The starting design is a nanobody (VHH) modelled against the ribosomal-processing cysteine protease Prp from Agathobacter, lying along a helical stretch of the target and reaching the strands beside it. All structures and binding effects here are model predictions, and experiments might show something different.

Target sequence: MIQISIDNDAITIDGHSEDAPHGQSVPCEAVTVLVNTYIASLAEYKEPKYELWSGHFAIKLDLIKYLEGTILTRAFKAGLEMVAQAYPEYISMI

Starting design: QVQLVESGGGLVQAGGSLRLSCAASGSISGIFLMGWYRQAPGKQRELVAVISSGGRPRYADSVEGRSTISSDNAKNTVYLQLSSLKPEDTAVYYCNAKQFSGRESLSEYNYWGQGTQVTVSS

The two are predicted to dock like this:
Amino acid sequence: MIQISIDNDAITIDGHSEDAPHGQSVPCEAVTVLVNTYIASLAEYKEPKYELWSGHFAIKLDLIKYLEGTILTRAFKAGLEMVAQAYPEYISMI
Amino acid sequence: QVQLVESGGGLVQAGGSLRLSCAASGSISGIFLMGWYRQAPGKQRELVAVISSGGRPRYADSVEGRSTISSDNAKNTVYLQLSSLKPEDTAVYYCNAKQFSGRESLSEYNYWGQGTQVTVSS
Repeated sequence: MIQISIDNDAITIDGHSEDAPHGQSVPCEAVTVLVNTYIASLAEYKEPKYELWSGHFAIKLDLIKYLEGTILTRAFKAGLEMVAQAYPEYISMI
Repeated sequence: QVQLVESGGGLVQAGGSLRLSCAASGSISGIFLMGWYRQAPGKQRELVAVISSGGRPRYADSVEGRSTISSDNAKNTVYLQLSSLKPEDTAVYYCNAKQFSGRESLSEYNYWGQGTQVTVSS
């Protein structure tokens, strides 16, 4: 189970989909692409400060309140909502 | 694994210029950001310049206007041109590369070179 927490101060993603059907992990790949795209895009504008290790992503939103950061964060949140709706058995919004 | 090989450091007079190079080799797929950090004695390591895999550069305020970061994707090499050097630029300069670990797992690798000394004499 992948757990996604979004509040005004932070975005946190924890967990793995260990039991992917047929040896695939489409929900994990979808979340990974969203996180990687977010980090890479933020890094083009200002050095992001985040935690990233196996099964964990966290970022504090107070350091990314500049224009491009807020736009990228909205897009990231929308992407996370979309994948959570697409894979409700593997991804939980909390 | 990624190996970073740095070159171009040395002693230079104030007002001079220096070009640093960093070649990346090994399993380089997934590197999304490369660049340079520096550390002076008794100080924390600080950003100098980074360049994204798409070629977009970003600079620390302390070197903006007197530095240029560029990449040669064919050689997997990043260059930092420093000009109008000041004694305050004296530091060990480290190449850095950030790499996403894979497509299924939230993780990244962060690679550092061994560092190259830049000394700016007055």

Numbering is sequential along each chain and follows no antibody scheme. The binder's Phe32 and Leu33 in CDR1 and Phe100 in CDR3 cover a helical patch around the target's Ile39, Ala40 and Ala43. In CDR2, Ser52 and Arg56 engage the target's Glu44, while Arg58 forms a salt bridge with its Glu47. In CDR3, Leu106 sits between the target's helix and strands, Glu108 hydrogen-bonds to its Tyr50, and Arg103 and Glu104 face its Glu29. This design is the current lead, and every replacement is made in the binder.

The first trial combines F100S, S105N and S107A, and predicted binding is much weaker. The variant cannot be placed reliably on the target. The original serines only graze the surface, whereas Phe100 covers the target's Asn36, Ile39 and Ala40, so losing its ring is a plausible cause.

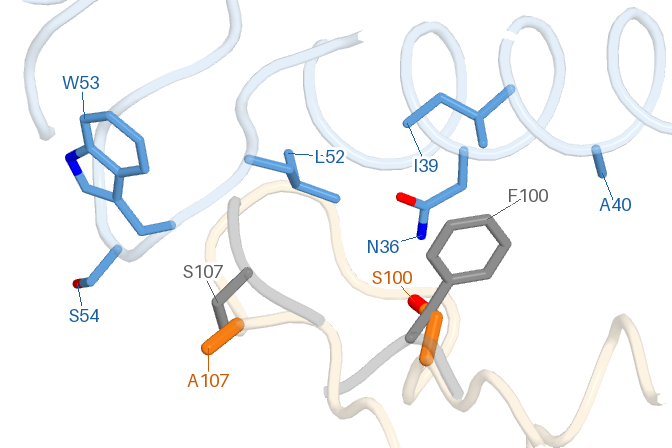
F100S and S107A are laid onto the earlier pose near the target's Ile39 and Leu52, with old side chains gray, new ones orange and target residues blue. Only one of the repeated predictions is pictured each time, with dashes for its possible hydrogen bonds; the discussion ignores those that don't recur across predictions.

With S52T, R103P and S105R, the design underperforms in silico. Its position is uncertain, so the new contacts are unknown. Proline cannot reproduce Arg103's salt bridge to the target's Glu29, but the cost could lie with any of the replacements.

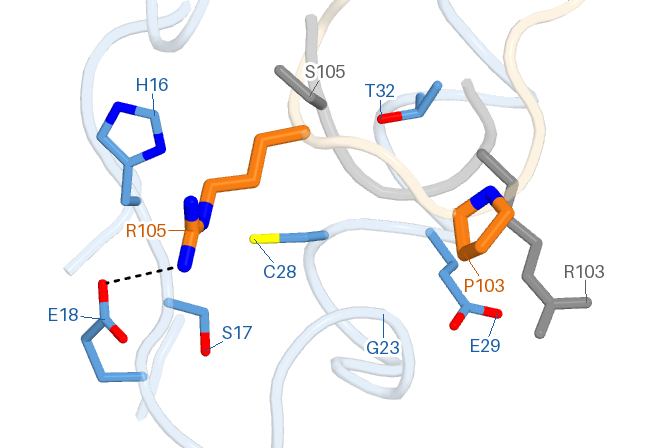
R103P and S105R are shown with the target's His16, Glu29 and Thr32.

The set F32W, L33I and F100I is strongly disfavored by the calculation. No dependable pose emerges. All three side chains stay hydrophobic but change shape, which suggests that hydrophobicity alone is not enough over the target's Ile39, Ala40 and Ala43.

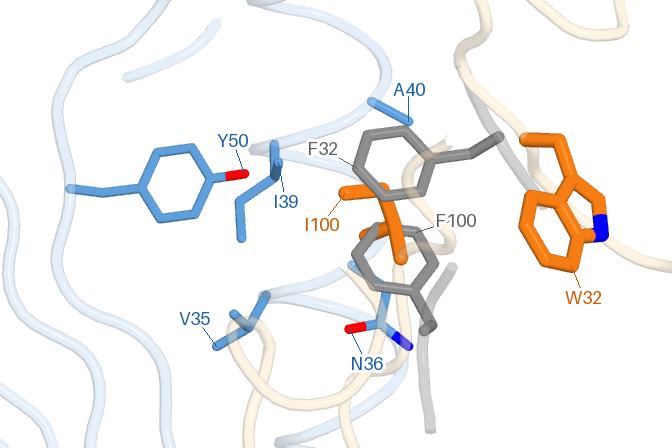
F100I and F32W are laid onto the earlier pose beside the target's Asn36, Ile39 and Ala40.

Next come F32Y, R58N and G102L, together predicted to be harmful. The binding geometry is again unresolved. Asparagine lacks the length and charge with which Arg58 lies along the target's Tyr45 and Lys46 and pairs with Glu47, which may matter here.

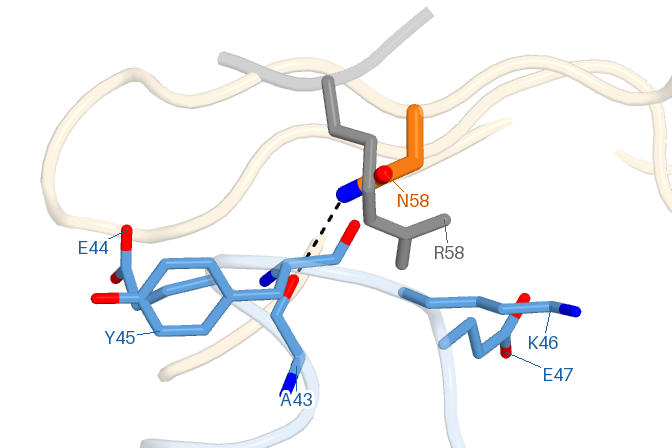
R58N is shown beside the target's stretch from Ala43 to Glu47.

Pairing L33I with L106F gives weaker predicted binding. One adds branching next to the target's Ala43, and the other puts a ring where leucine meets its Val35 and Leu52. Without a trustworthy pose, contacts cannot explain the result.

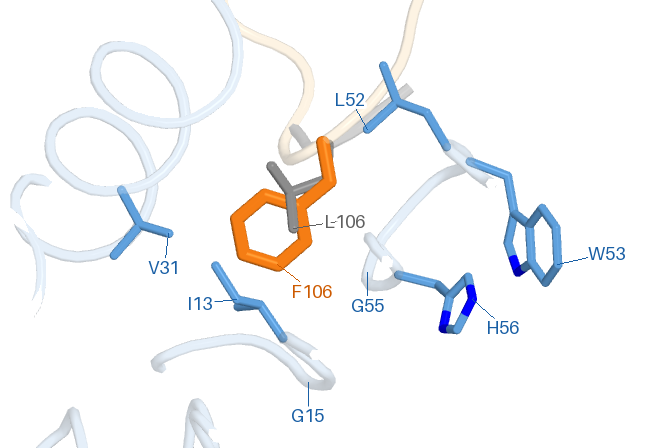
L106F is shown with the target's Ile13, Val31 and Leu52.

The calculation disfavors R56V, E104W and E108M. The model settles on no clear arrangement. Methionine is a poor substitute for Glu108's hydrogen bond to the target's Tyr50, and valine has less reach than Arg56. These costs may outweigh removing a negative charge near the target's Glu29.

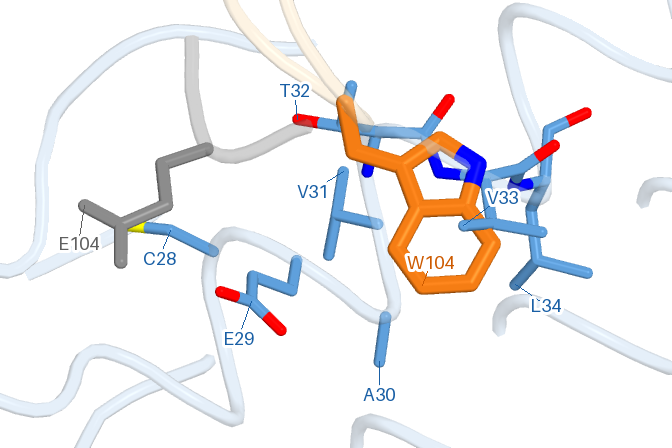
E104W is laid onto the earlier pose near the target's Cys28, Glu29 and Thr32.

A variant with L33F, R58P and L106I underperforms badly in silico. It cannot be positioned with confidence. Proline removes Arg58's charge and constrains the backbone, while isoleucine branches closer to the backbone than Leu106, which may suit the space by the target's Thr32 and Leu52 less well.

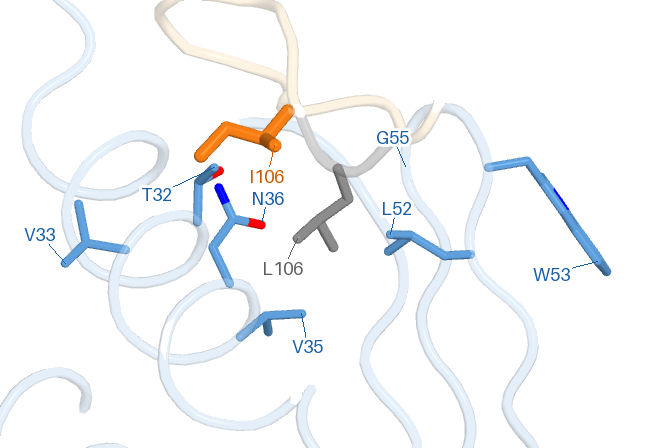
L106I is laid onto the earlier pose among the target's Thr32, Val35 and Leu52.

With F32Y, G54R and L106F, predicted binding is much stronger. Tyr32 keeps the contacts with the target's Ile39 and Ala40, and its hydroxyl adds a hydrogen bond to Tyr50. Arg54 forms a salt bridge with the target's Glu44, where glycine made no lasting contact. Phe106 reaches the target's Ile13 and Val31, apparently filling a hydrophobic pocket more deeply, and bonds backbone to backbone with Trp53 as well as Ser54.

Both F32Y and L106F appeared earlier in weaker variants, so a group's result is no verdict on each member. All three replacements are carried forward in what is now the current lead.

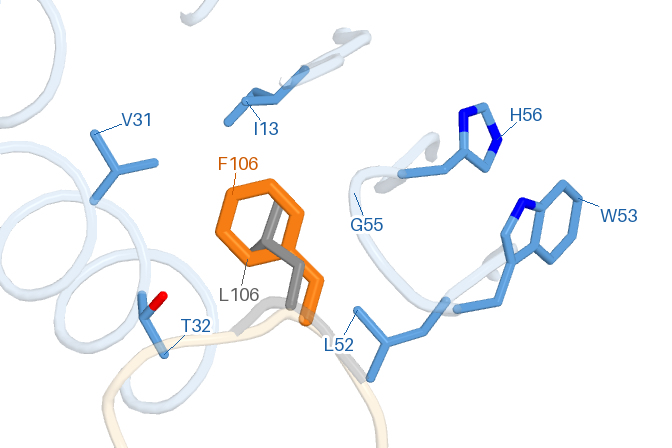
L106F is shown with the target's Ile13, Val31, Leu52 and Trp53.

The combination of L33I, S52G and E104Y is predicted to be harmful. Ile33 keeps the contact with the target's Ala43, and Tyr104 rests against its Gly23 and Glu29 without charge repulsion. Gly52, however, loses serine's hydrogen bond to the target's Glu44. That loss may outweigh the salt bridges that the binder's Arg58 and Lys98 gain with Glu47.

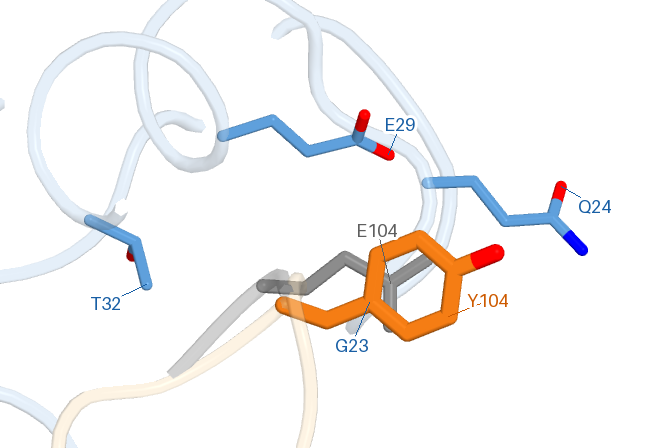
E104Y is shown near the target's Gly23, Gln24 and Glu29.

Introducing R54F, R58W and S105P makes predicted binding far weaker. No reliable placement is found. Two arginines become uncharged rings beside the target's Glu44 and Glu47, probably a poor match for this acidic region, and proline may also distort CDR3.

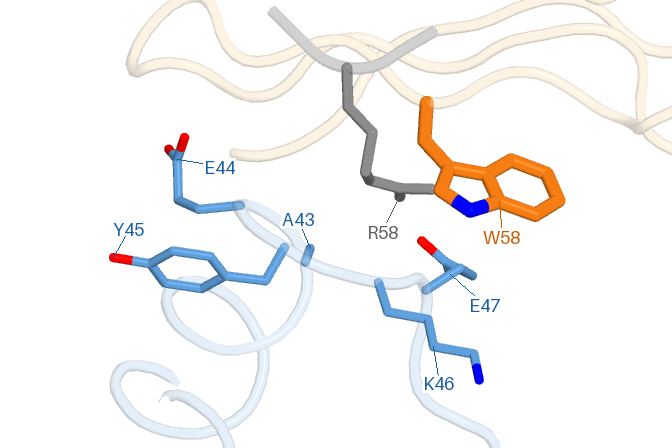
R58W is shown with the target's Glu44, Tyr45, Lys46 and Glu47.

The trial of R54I, F100L and S105K is heavily disfavored by the calculation. Ile54 touches the target's Glu44 but cannot form a salt bridge, Leu100 no longer reaches its Ala40, and Lys105 only skims the surface. The binder's Tyr32 also loses the target's Ile39 and Tyr50, and Leu33 loses Ala43, suggesting that the damage spreads to CDR1.

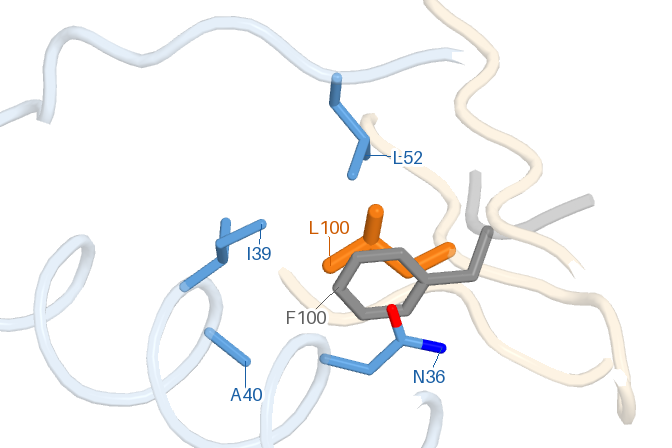
F100L is shown beside the target's Asn36, Ile39 and Ala40.

Together, Y32H, F100G and F106L are predicted to be very harmful. The pose becomes uncertain. Three aromatic side chains shrink or vanish at once, presumably leaving too little to cover the target's Ile39 and fill the pocket by its Ile13.

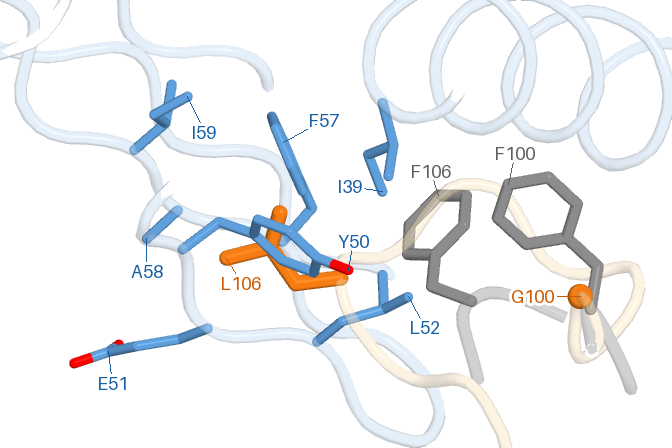
F106L and F100G are laid onto the earlier pose near the target's Ile39, Leu52 and Phe57.

For R56D with E104S, predicted binding is much weaker. Asp56 puts a negative charge next to the target's Glu44, whose backbone arginine had hydrogen-bonded, and the binder's Ser52 loses its bond to that residue too. Ser104 removes a repulsion with the target's Glu29 but makes only faint contact. The new charge conflict is the likelier culprit.

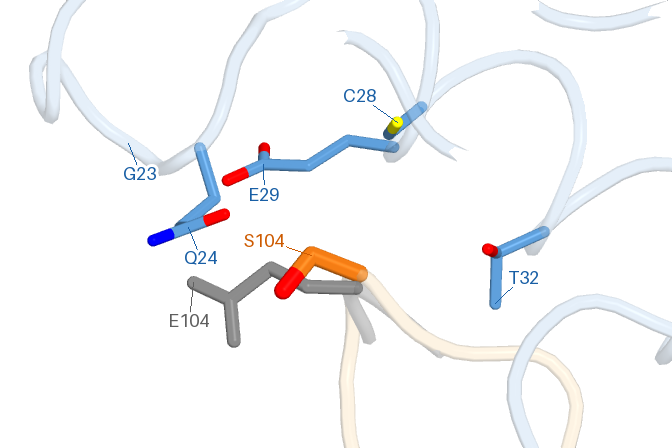
E104S is shown with the target's Cys28, Glu29 and Thr32.

The design carrying Y32R, E104Q and F106S underperforms by a wide margin in silico. Arg32 preserves tyrosine's contacts, and Gln104 lies against the target's Ser25 and Glu29. Ser106 hydrogen-bonds to the target's Thr32 and Asn36 but gives up the ring's contacts and the backbone bonds to Trp53 and Ser54. Its polar bonds seem a poor exchange for a filled pocket.

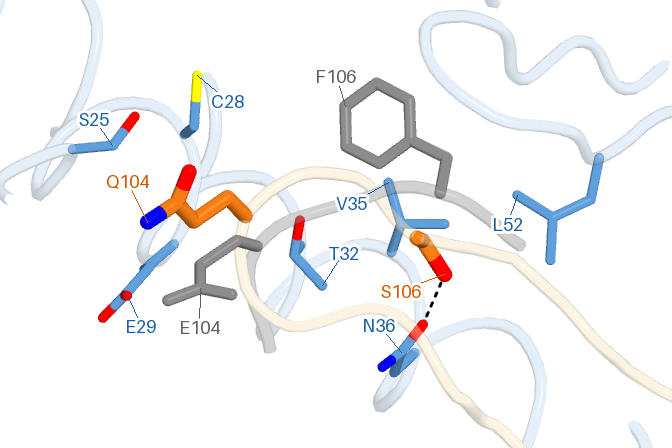
F106S and E104Q are shown with the target's Glu29, Thr32 and Asn36.

The calculation strongly disfavors Y32R, F100L and F106N. Arg32 adds a salt bridge to the target's Glu47, while Leu100 again misses Ala40. Asn106 keeps a backbone bond to the target's Ser54 but falls short of Ile13 and Val31. Extra charge pairing does not appear to compensate for the lost rings.

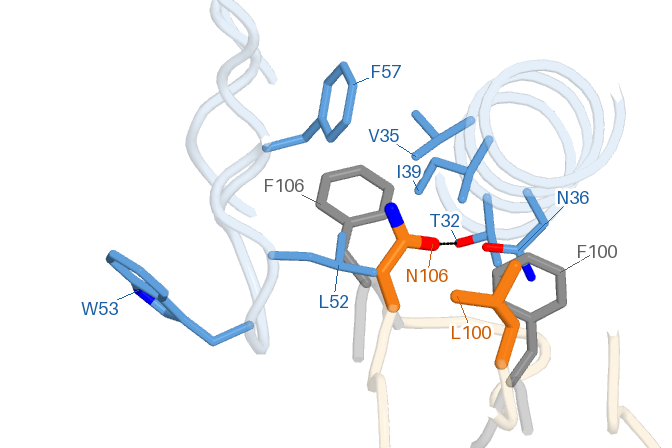
F106N and F100L are shown with the target's Thr32, Val35, Ile39 and Leu52.

With S52T, F106Q and S107Y, predicted binding drops sharply. The variant has no well-defined position. Another polar side chain replaces Phe106, consistent with that pocket preferring hydrophobic bulk, though the other replacements may contribute.

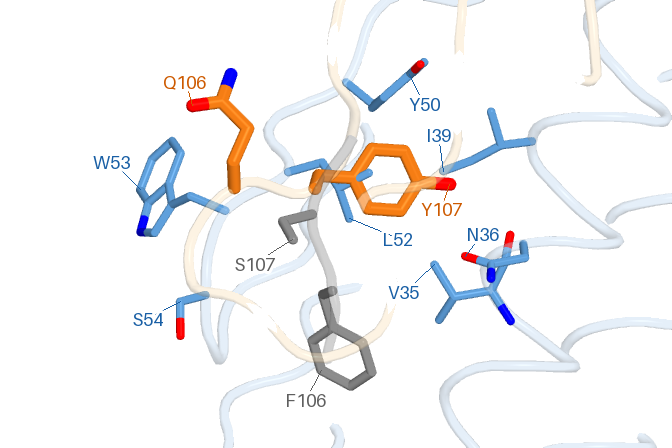
F106Q and S107Y are laid onto the earlier pose near the target's Val35, Leu52 and Trp53.

The pair L33I and E104D is predicted to be helpful. Ile33 touches the target's Ala43 just as leucine did. Asp104 is shorter than glutamate and hydrogen-bonds to the backbone of the target's Gln24 and Ser25, while also meeting Gly23, Cys28 and Glu29. These new bonds may explain the gain, although neither replacement is tried alone. Both pass into the current lead.

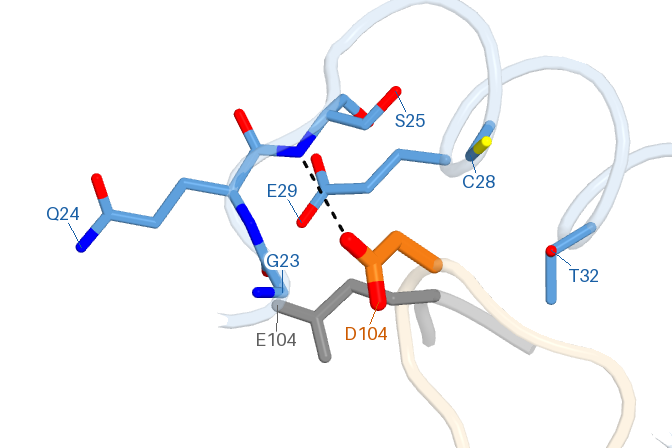
E104D is shown with the target's Gly23, Gln24, Ser25 and Glu29.

A variant with R56I, R103Q and D104T underperforms in silico. Ile56 loses the hydrogen bond to the target's Glu44 backbone and the contact with Tyr45. Gln103 gives up the salt bridge to the target's Glu29, and Thr104 lacks aspartate's bonds to Gln24 and Ser25. The decline may reflect several polar losses together.

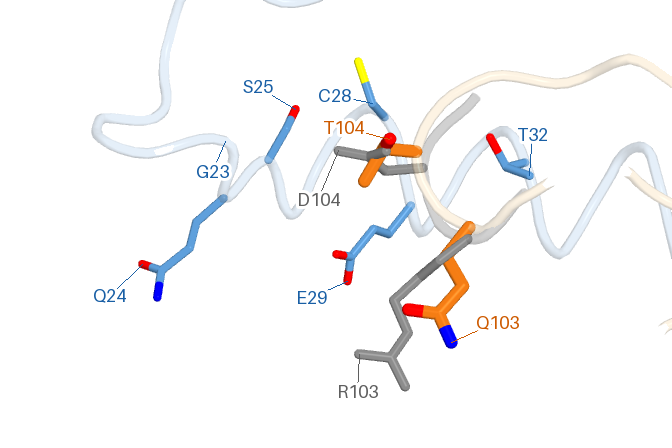
D104T and R103Q are shown with the target's Gln24, Ser25 and Glu29.

The design with G102K, R103I and S105D outperforms the current lead in silico. Lys102 hydrogen-bonds through its backbone to the target's Asn36, which glycine only grazed. Asp105 keeps serine's backbone bond to the target's Thr32, and its carboxylate, a good hydrogen-bond acceptor, suits new bonds to His16, Ser54 and the Gly55 backbone. This network may be the source of the gain. Ile103 makes little contact, so the salt bridge to the target's Glu29 appears dispensable here, and Asp104 loses its bond to Gln24. All three replacements are kept.

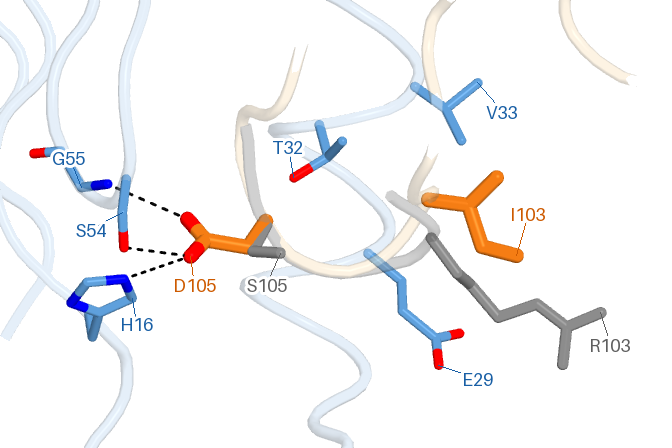
S105D and R103I are shown with the target's His16, Glu29, Ser54 and Gly55.

This last variant is the best overall, with a confidently modelled interface and much stronger predicted binding than the start. It carries F32Y, L33I, G54R, G102K, R103I, E104D, S105D and L106F.

Final design: QVQLVESGGGLVQAGGSLRLSCAASGSISGIYIMGWYRQAPGKQRELVAVISSRGRPRYADSVEGRSTISSDNAKNTVYLQLSSLKPEDTAVYYCNAKQFSKIDDFSEYNYWGQGTQVTVSS

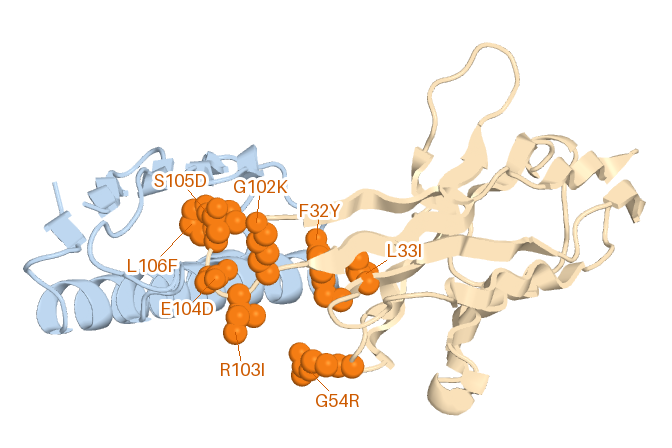
The whole final complex is shown with the target pale blue, the binder pale orange and side chains that differ from the start as orange spheres.

Because replacements always came in groups, what this target wants is an inference from patterns. The predictions favor an aromatic core in the binder: Phe106 in the pocket lined by the target's Ile13, Val31 and Leu52, Phe100 over its Asn36 and Ile39, and Tyr32 covering Ile39 and Ala40 while bonding to Tyr50. Beside them, leucine or isoleucine at binder position 33 suits the target's Ala43.

Around that core, the predictions favor Ser52 and arginines at 54, 56 and 58 in CDR2, facing the target's acidic stretch from Glu44 to Glu47. In CDR3, they favor short hydrogen-bond acceptors at 104 and 105, with Asp105 reaching the target's His16 and Ser54, and they leave Glu108 paired with its Tyr50. The changes to avoid, by these calculations, are small or polar side chains at binder position 106, loss of the ring at 100, and removal or reversal of the positive charge facing the target's Glu44.